The binder covered a largely helical surface of the Streptomyces transcription factor WhiB, where a tryptophan, leucines and alanines formed a nonpolar patch bordered by arginines. A 69-residue minibinder, it lay across this patch mainly with its first and third helices, and its tail reached the target's N-terminal segment. All structures and binding outcomes here were computed, and none was measured.

Target sequence: MHRMTSTQARRMRRPVLQAAIDAGAKCVQADPDLFFRADGEPASTWQAQRAEAIRFCHGCPVRSACEELALRDGDGNDRIDDLVRGGRSGSELATLRVLQAQRLKAAITADEASDQEWSELATLAVELGSEARRMPTRSGGMPHQAELLSQQNERIAELAAKLAVVRTARRARTGWEVAA

Starting binder sequence: LIELIDRLLEHFKNRNITEALQVIALIYATLEARKDEPADKGYIRRVATFLDIFEKLLEDAKEEESRFQ

Folding the sequences together gives this model.
């Protein structure tokens, strides 16, 4: 198991970061309440808890992924100190978000584009299901049945062509074309 | 076939990539069982083409998501 660097985390799309966190996060071994100030919790108790949570995150091989998602999500507040995420207090996250605003805007935009691609793939799968439900079984004889089957085949071929275009665009963006 | 496509969609929406690939394998098995039926070789070929590309997209996504683990 290797430690993800901040540079690596910044280049990754949200699903890659989330998968890394799901596989490697150490905080699953801790009380989840460690990372959040409870309502009414005294300041000195929270300060000790916050220090423990930050220390716990320093041992996590995917700390940088958690930090990057916290920044992209807009977590943290410079006036309210009530959480730790990615080894950062809420005020630290707020400061870093301002300092890195241009980069984060680009990263969020890229995440949205990647999510749109995934939505297009889901739409194509739904459309295939619609064509499969259109079984051309009783169309008034062999010539009409053959025509309906031909129309169904053309629609499926169109869906496959759309899918191939999406795949080619995605691979070009990620540099996958040379791995063939 | 329809039920398997619906399962594929559900797993895809939830980003359950491994499960989606498993459903694609079941769809291929269904198509293989039907390959000798007299009526629909064009249909079977077109669906297989769609699934082949879809499977490759899911494998690309799976590889991308696992390369830092």
């Amino acid at each position: 198991m290797h430690r993800m660097t901040s540079t690596q985390a910044r280049r990754m799309r949200r699903p890659v970061l989330q998968a890394a966190i799901d596989a490697g996060a150490k905080c699953v071994q801790a009380d989840p309440d460690l990372f959040f100030r409870a309502d009414g919790e005294p300041a000195s108790t929270w300060q000790a808890q916050r220090a423990e949570a930050i220390r716990f995150c320093h041992g996590c091989p995917v700390r940088s992924a958690c930090e990057e998602l916290a920044l992209r999500d807009g977590d943290g507040n410079d006036r309210i100190d009530d959480l730790v995420r990615g080894g950062r207090s809420g005020s630290e996250l707020a400061t870093l978000r301002v300092l890195q605003a241009q980069r984060l805007k680009a990263a969020i935009t890229a995440d949205e584009a990647s999510d749109q691609e995934w939505s297009e793939l889901a739409t194509l799968a739904v459309e295939l299901g619609s064509e499969a439900r259109r079984m051309p079984t009783r169309s008034g004889g062999m010539p009409h049945q053959a025509e309906l089957l031909s129309q169904q085949n053309e629609r499926i071929a169109e869906l496959a062509a759309k899918l191939a275009v999406v795949r080619t665009a995605r691979r070009a963006r990620t540099g996958w074309e040379v791995a063939a | 076939l329809i039920e398997l496509i619906d399962r594929l969609l559900e797993h895809f929406k939830n980003r359950n990539i491994t499960e989606a690939l498993q459903v694609i394998a079941l769809i291929y098995a269904t198509l293989e069982a039907r390959k000798d039926e007299p009526a629909d070789k064009g249909y079977i070929r077109r669906v297989a083409t769609f699934l082949d590309i879809f499977e490759k997209l899911l494998e690309d996504a799976k590889e991308e998501e696992s390369r830092f683990q």

Each mutant was compared with the parent sequence, meaning the best design up to that point. All mutations were in the binder.

## Mutant 1: E65Q

E65Q was predicted to diminish binding sharply. Glu65, late in the binder's third helix, had rested against the target's Pro15, Val16 and Ala19, and the mutant could not be placed reliably. Glutamine is similar in size but neutral, so the charge may have mattered, although Glu65 had shown no salt bridge.

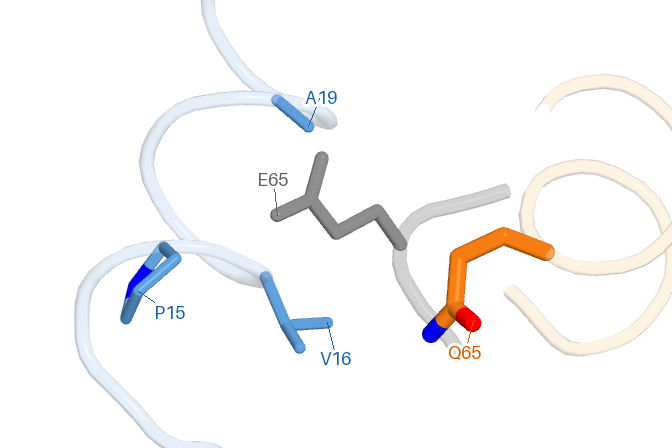
E65Q laid onto the parent's pose near target Pro15, Val16 and Ala19, with the old side chain gray, the new one orange and target residues blue. Only one of the repeated predictions is pictured each time, with dashes for its possible hydrogen bonds; a bond that most other predictions lack is treated as absent in the text.

## Mutant 2: V47R

A large loss of binding was predicted for V47R. Val47, in the third helix, had made a nonpolar contact with target Ile156. Arginine left the binding geometry uncertain, plausibly because a long, charged side chain fitted poorly against that hydrophobic partner.

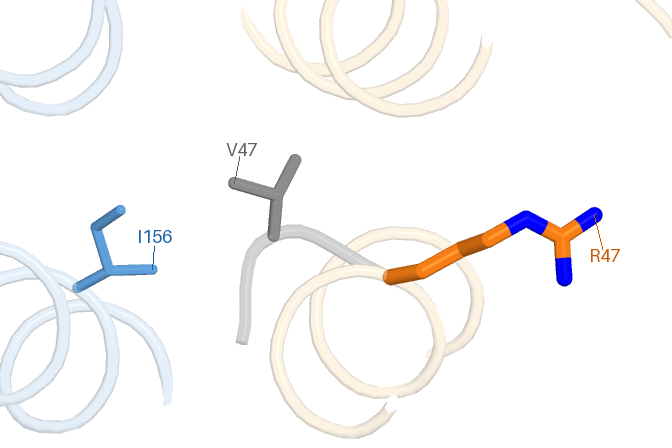
V47R superimposed on the parent's pose beside target Ile156.

## Mutant 3: L58P

L58P greatly diminished predicted binding. The binder's Leu58 had leaned on target Trp118, and no dependable complex emerged with proline. Lacking a backbone amide hydrogen, proline probably disrupted the third helix as well as removing the leucine's contact.

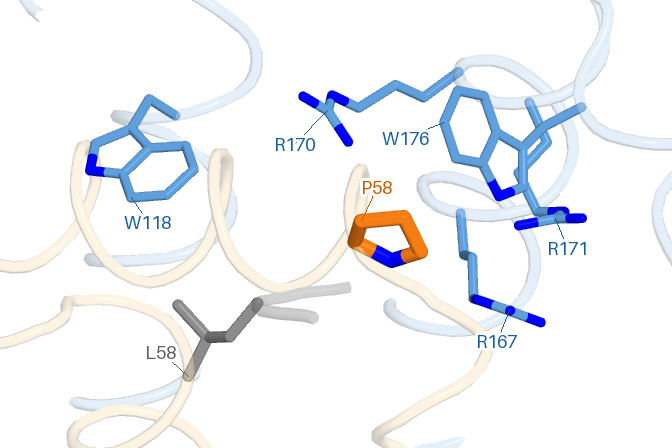
L58P laid onto the parent's pose, with target Trp118, Arg167, Arg170, Arg171 and Trp176.

## Mutant 4: R34I and E65F

Together, R34I and E65F were predicted to diminish binding. Arg34, in the second helix, had made no lasting contact with WhiB, whereas Glu65 had met target Pro15, Val16 and Ala19. The mutant had no well-defined placement. Losing the acid at position 65 may again have contributed, but the two mutations' effects could not be separated.

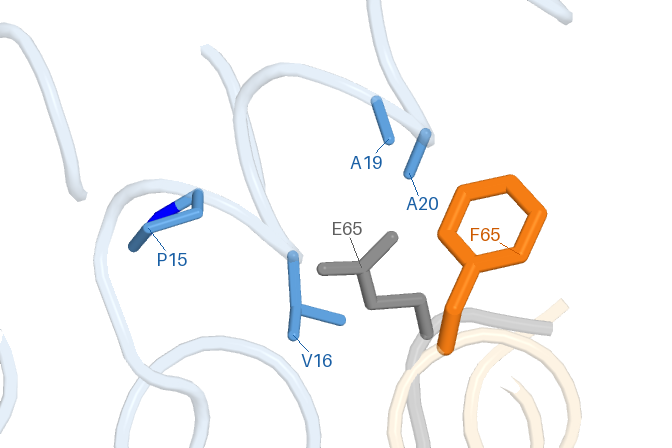
E65F with target Pro15, Val16, Ala19 and Ala20.

## Mutant 5: F12S

With F12S, predicted binding fell steeply. Phe12, in the first helix, had nestled against target Trp118, Leu121 and Ala122, with a backbone hydrogen bond to Trp118. Small, polar serine presumably could not cover this hydrophobic patch, and the mutant settled into no convincing position.

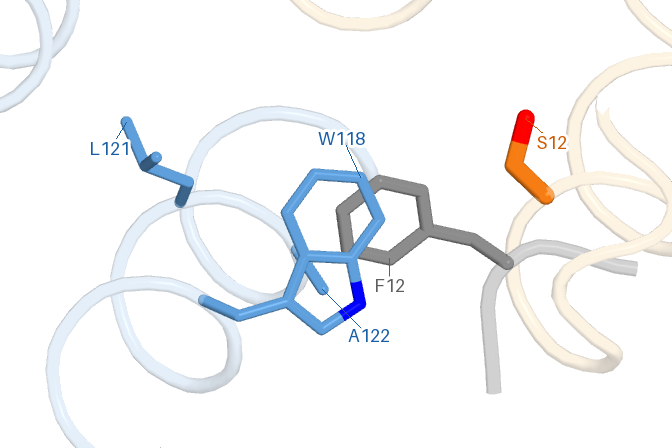
F12S with target Trp118, Leu121 and Ala122.

## Mutant 6: L57F

L57F was expected to diminish binding severely, so the starting design remained the parent sequence. Leu57, in the third helix, had sat among target Leu121, Leu163 and Arg167. A rigid aromatic ring may have been too bulky for that space, though the mutant complex was too uncertain to show it.

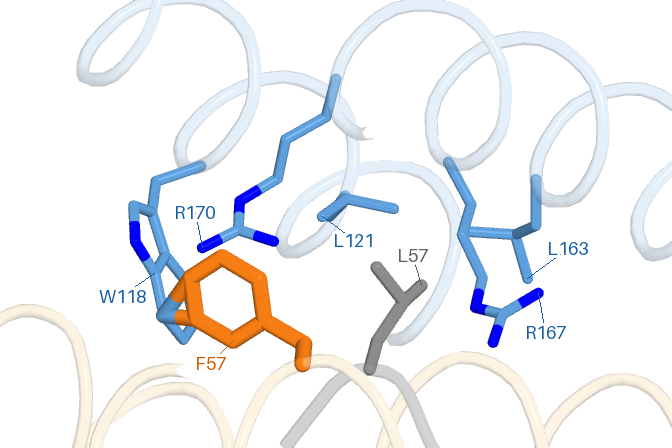
L57F among target Trp118, Leu121, Leu163, Arg167 and Arg170.

## Mutant 7: I2E

I2E was predicted to boost binding and was carried forward. Ile2, at the start of the first helix, had touched target Ala132 and Arg133. Glutamate gave up the alanine but formed a salt bridge with Arg133, which also gained contacts with the binder's Ile5 and Tyr43, while some third-helix contacts were lost. A flexible side chain without isoleucine's branch near the backbone may have fitted better beside this arginine, with the opposite charge a possible help.

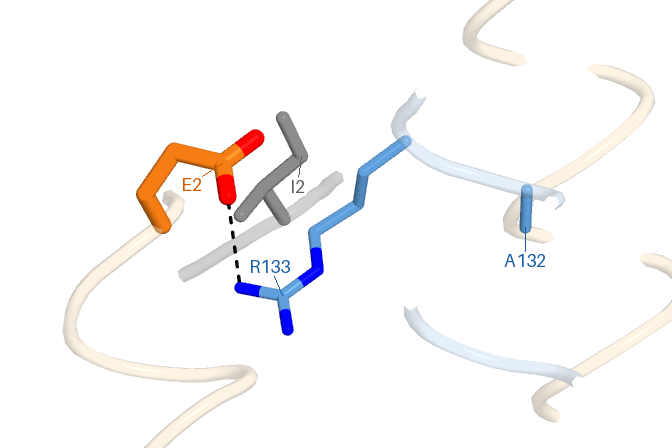
I2E beside target Ala132 and Arg133.

## Mutant 8: L57I

Predicted binding rose with L57I, which joined I2E in the parent sequence. In the previous parent, Leu57 had contacted target Leu121 and Arg167; isoleucine kept both and also reached Trp118 and Leu163. Nearby, the binder's Phe54 picked up target Leu128 and Leu163. Set beside L57F, this suggested that the site rewarded a change of aliphatic shape more than added bulk.

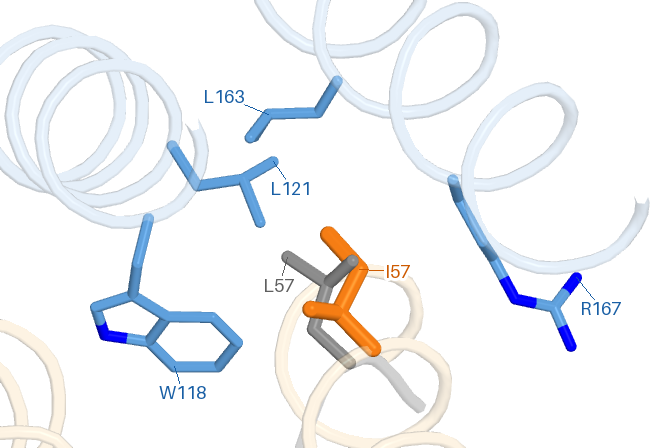
L57I among target Trp118, Leu121, Leu163 and Arg167.

## Mutant 9: E63A

E63A left predicted binding essentially unchanged, and the mutant was not retained. Glu63, in the third helix, had lain against target Trp176, while alanine found no consistent partner. That contact therefore appeared dispensable.

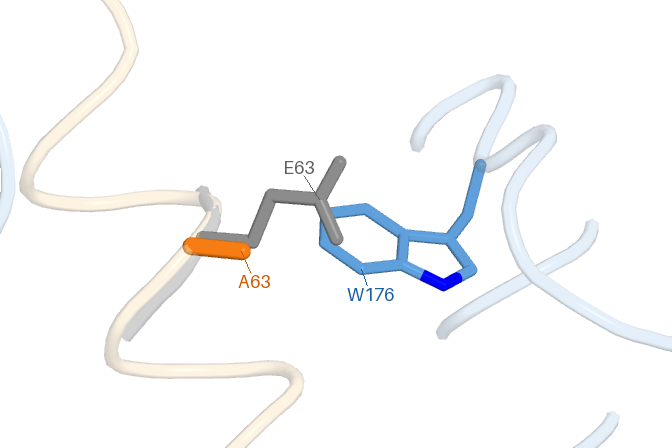
E63A near target Trp176.

## Mutant 10: Y43F

Y43F was predicted to diminish binding greatly. Tyr43, early in the third helix, had pressed against target Arg133 and Met135, whereas phenylalanine only grazed these residues and Ala132. The lost hydroxyl may have helped seat the ring at this partly polar edge, but no hydrogen bond from it was seen, and the contacts did not fully explain so large an effect.

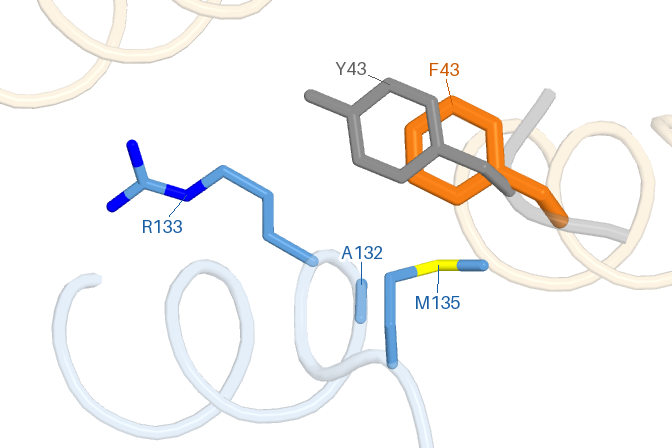
Y43F with target Ala132, Arg133 and Met135.

## Mutant 11: F54V and E63A

The combination of F54V and E63A boosted predicted binding, and both entered the parent sequence. Phe54, midway along the third helix, had contacted target Ala125, Leu128 and Leu163; valine merely brushed Ala125. Ala63 again lost target Trp176. Elsewhere, the binder's Glu64 gained target Thr174, and its Phe50 lost target Ala132.

Because E63A alone had been neutral in the same parent, F54V seemed the likelier cause, by itself or in concert with it. A smaller residue may have let the helix settle better, but the contacts offered no clear explanation.

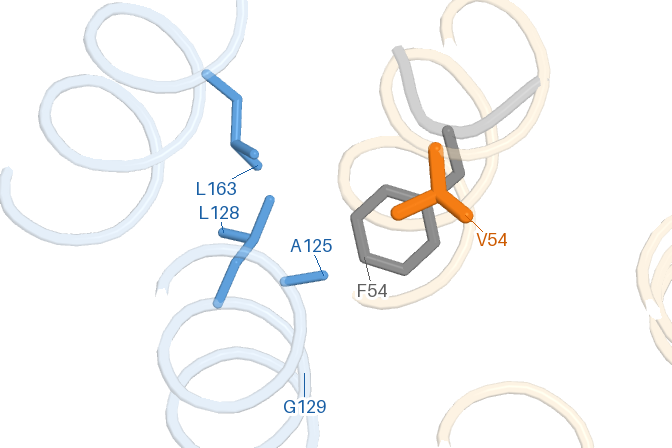
F54V with target Ala125, Leu128, Gly129 and Leu163.

## Mutant 12: L8T and F68N

Pairing L8T with F68N made little difference to predicted binding, and neither was kept. Position 8, in the first helix, had no regular target contact with either side chain. In the binder's tail, Phe68 had touched target Met4, Gln8 and Met12, of which asparagine retained only Met12. New contacts, from the binder's Asp40 and Tyr43 to target Met135 and from its Ile53 to target Leu128, may have offset the loss.

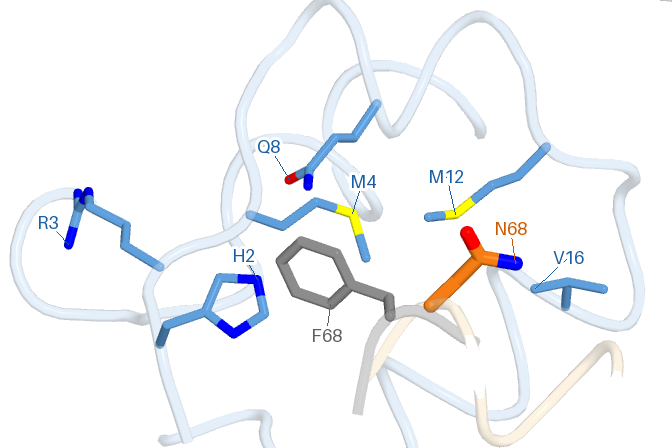
F68N with target His2, Arg3, Met4, Gln8, Met12 and Val16.

## Mutant 13: K56Q

Binding was predicted to hold steady with K56Q, so the parent sequence stood. Lys56, in the third helix, had run alongside target Arg167. Glutamine preserved that contact and added a hydrogen bond to the arginine. The bond brought no evident benefit, perhaps because water competes for such polar groups.

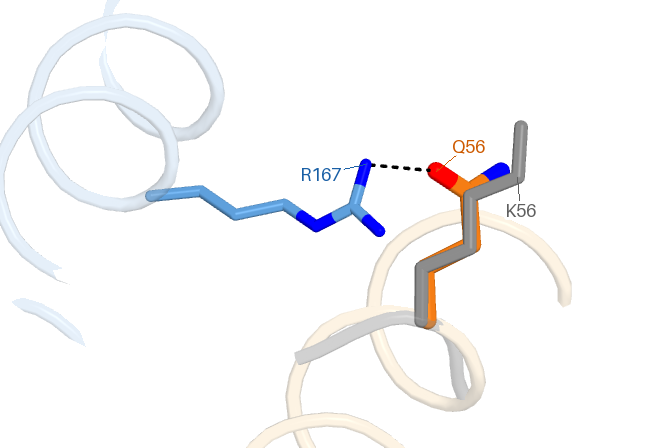
K56Q beside target Arg167.

## Mutant 14: E2L

E2L had no appreciable effect on predicted binding, and Glu2 stayed. Leucine lost the salt bridge to target Arg133 but still lay against that residue and formed a backbone hydrogen bond to it. The binder's Arg46 lost its hydrogen bond to the backbone of target Arg134. Charge at position 2 thus seemed optional in this parent, and the earlier gain may have owed something to removing isoleucine, which suits helices less than glutamate or leucine does.

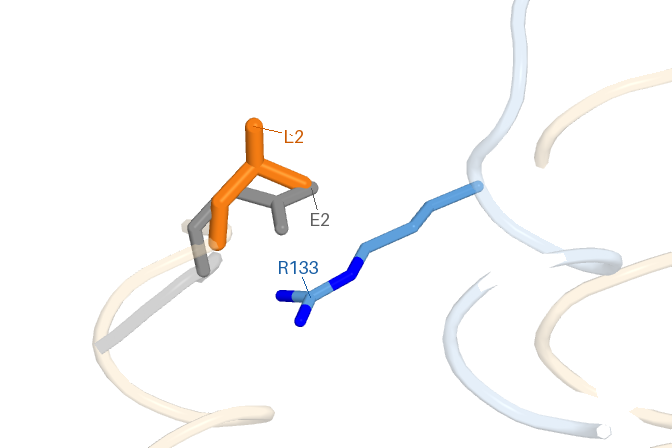
E2L beside target Arg133.

## Mutant 15: E65D

E65D was predicted to leave binding about the same and was not adopted. Both glutamate and the shorter aspartate touched target Ala19. Given the earlier losses in mutants carrying glutamine or phenylalanine here, negative charge appeared to matter more than length, possibly through longer-range attraction to this arginine-rich target.

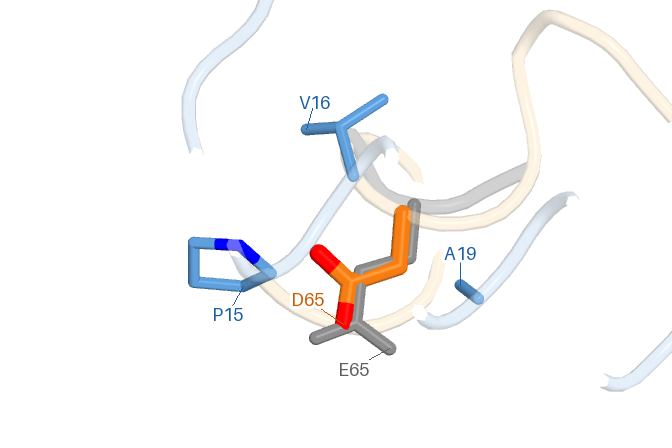
E65D with target Pro15, Val16 and Ala19.

## The resulting design

The best design overall was mutant 11, which carried I2E, F54V, L57I and E63A. It was predicted to bind far better than the starting design, with a confidently modelled interface.

Final binder sequence: LEELIDRLLEHFKNRNITEALQVIALIYATLEARKDEPADKGYIRRVATFLDIVEKILEDAKAEESRFQ

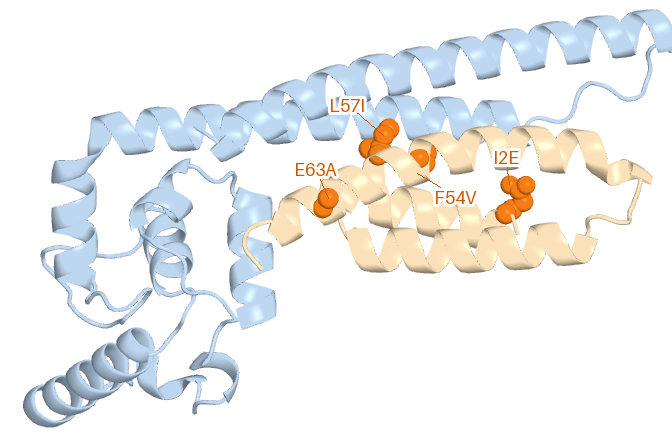
The whole final complex, with WhiB pale blue, the binder pale orange and the side chains changed by I2E, F54V, L57I and E63A as orange spheres.

## What WhiB wanted from a binder

The predictions favored a hydrophobic core around target Trp118, Leu121 and Leu163, supplied by the binder's aromatic Phe12 and aliphatic Ile57 and Leu58. Valine at position 54 was preferred to phenylalanine, at least alongside Ala63. Around this core, binder acids met target arginines: Glu2 and Asp6 paired with Arg133, Asp60 with Arg167 and Arg171, and Glu64 with Arg170. Of these acids only Glu2 was varied, and leucine served about as well.

The predictions also favored tyrosine at binder position 43 and an acid at 65, while positions 8, 56, 63 and 68 tolerated the replacements tried. They argued against a small polar residue at 12, removal of the hydroxyl at 43, arginine at 47, an aromatic ring at 57, proline at 58 and loss of the negative charge at 65.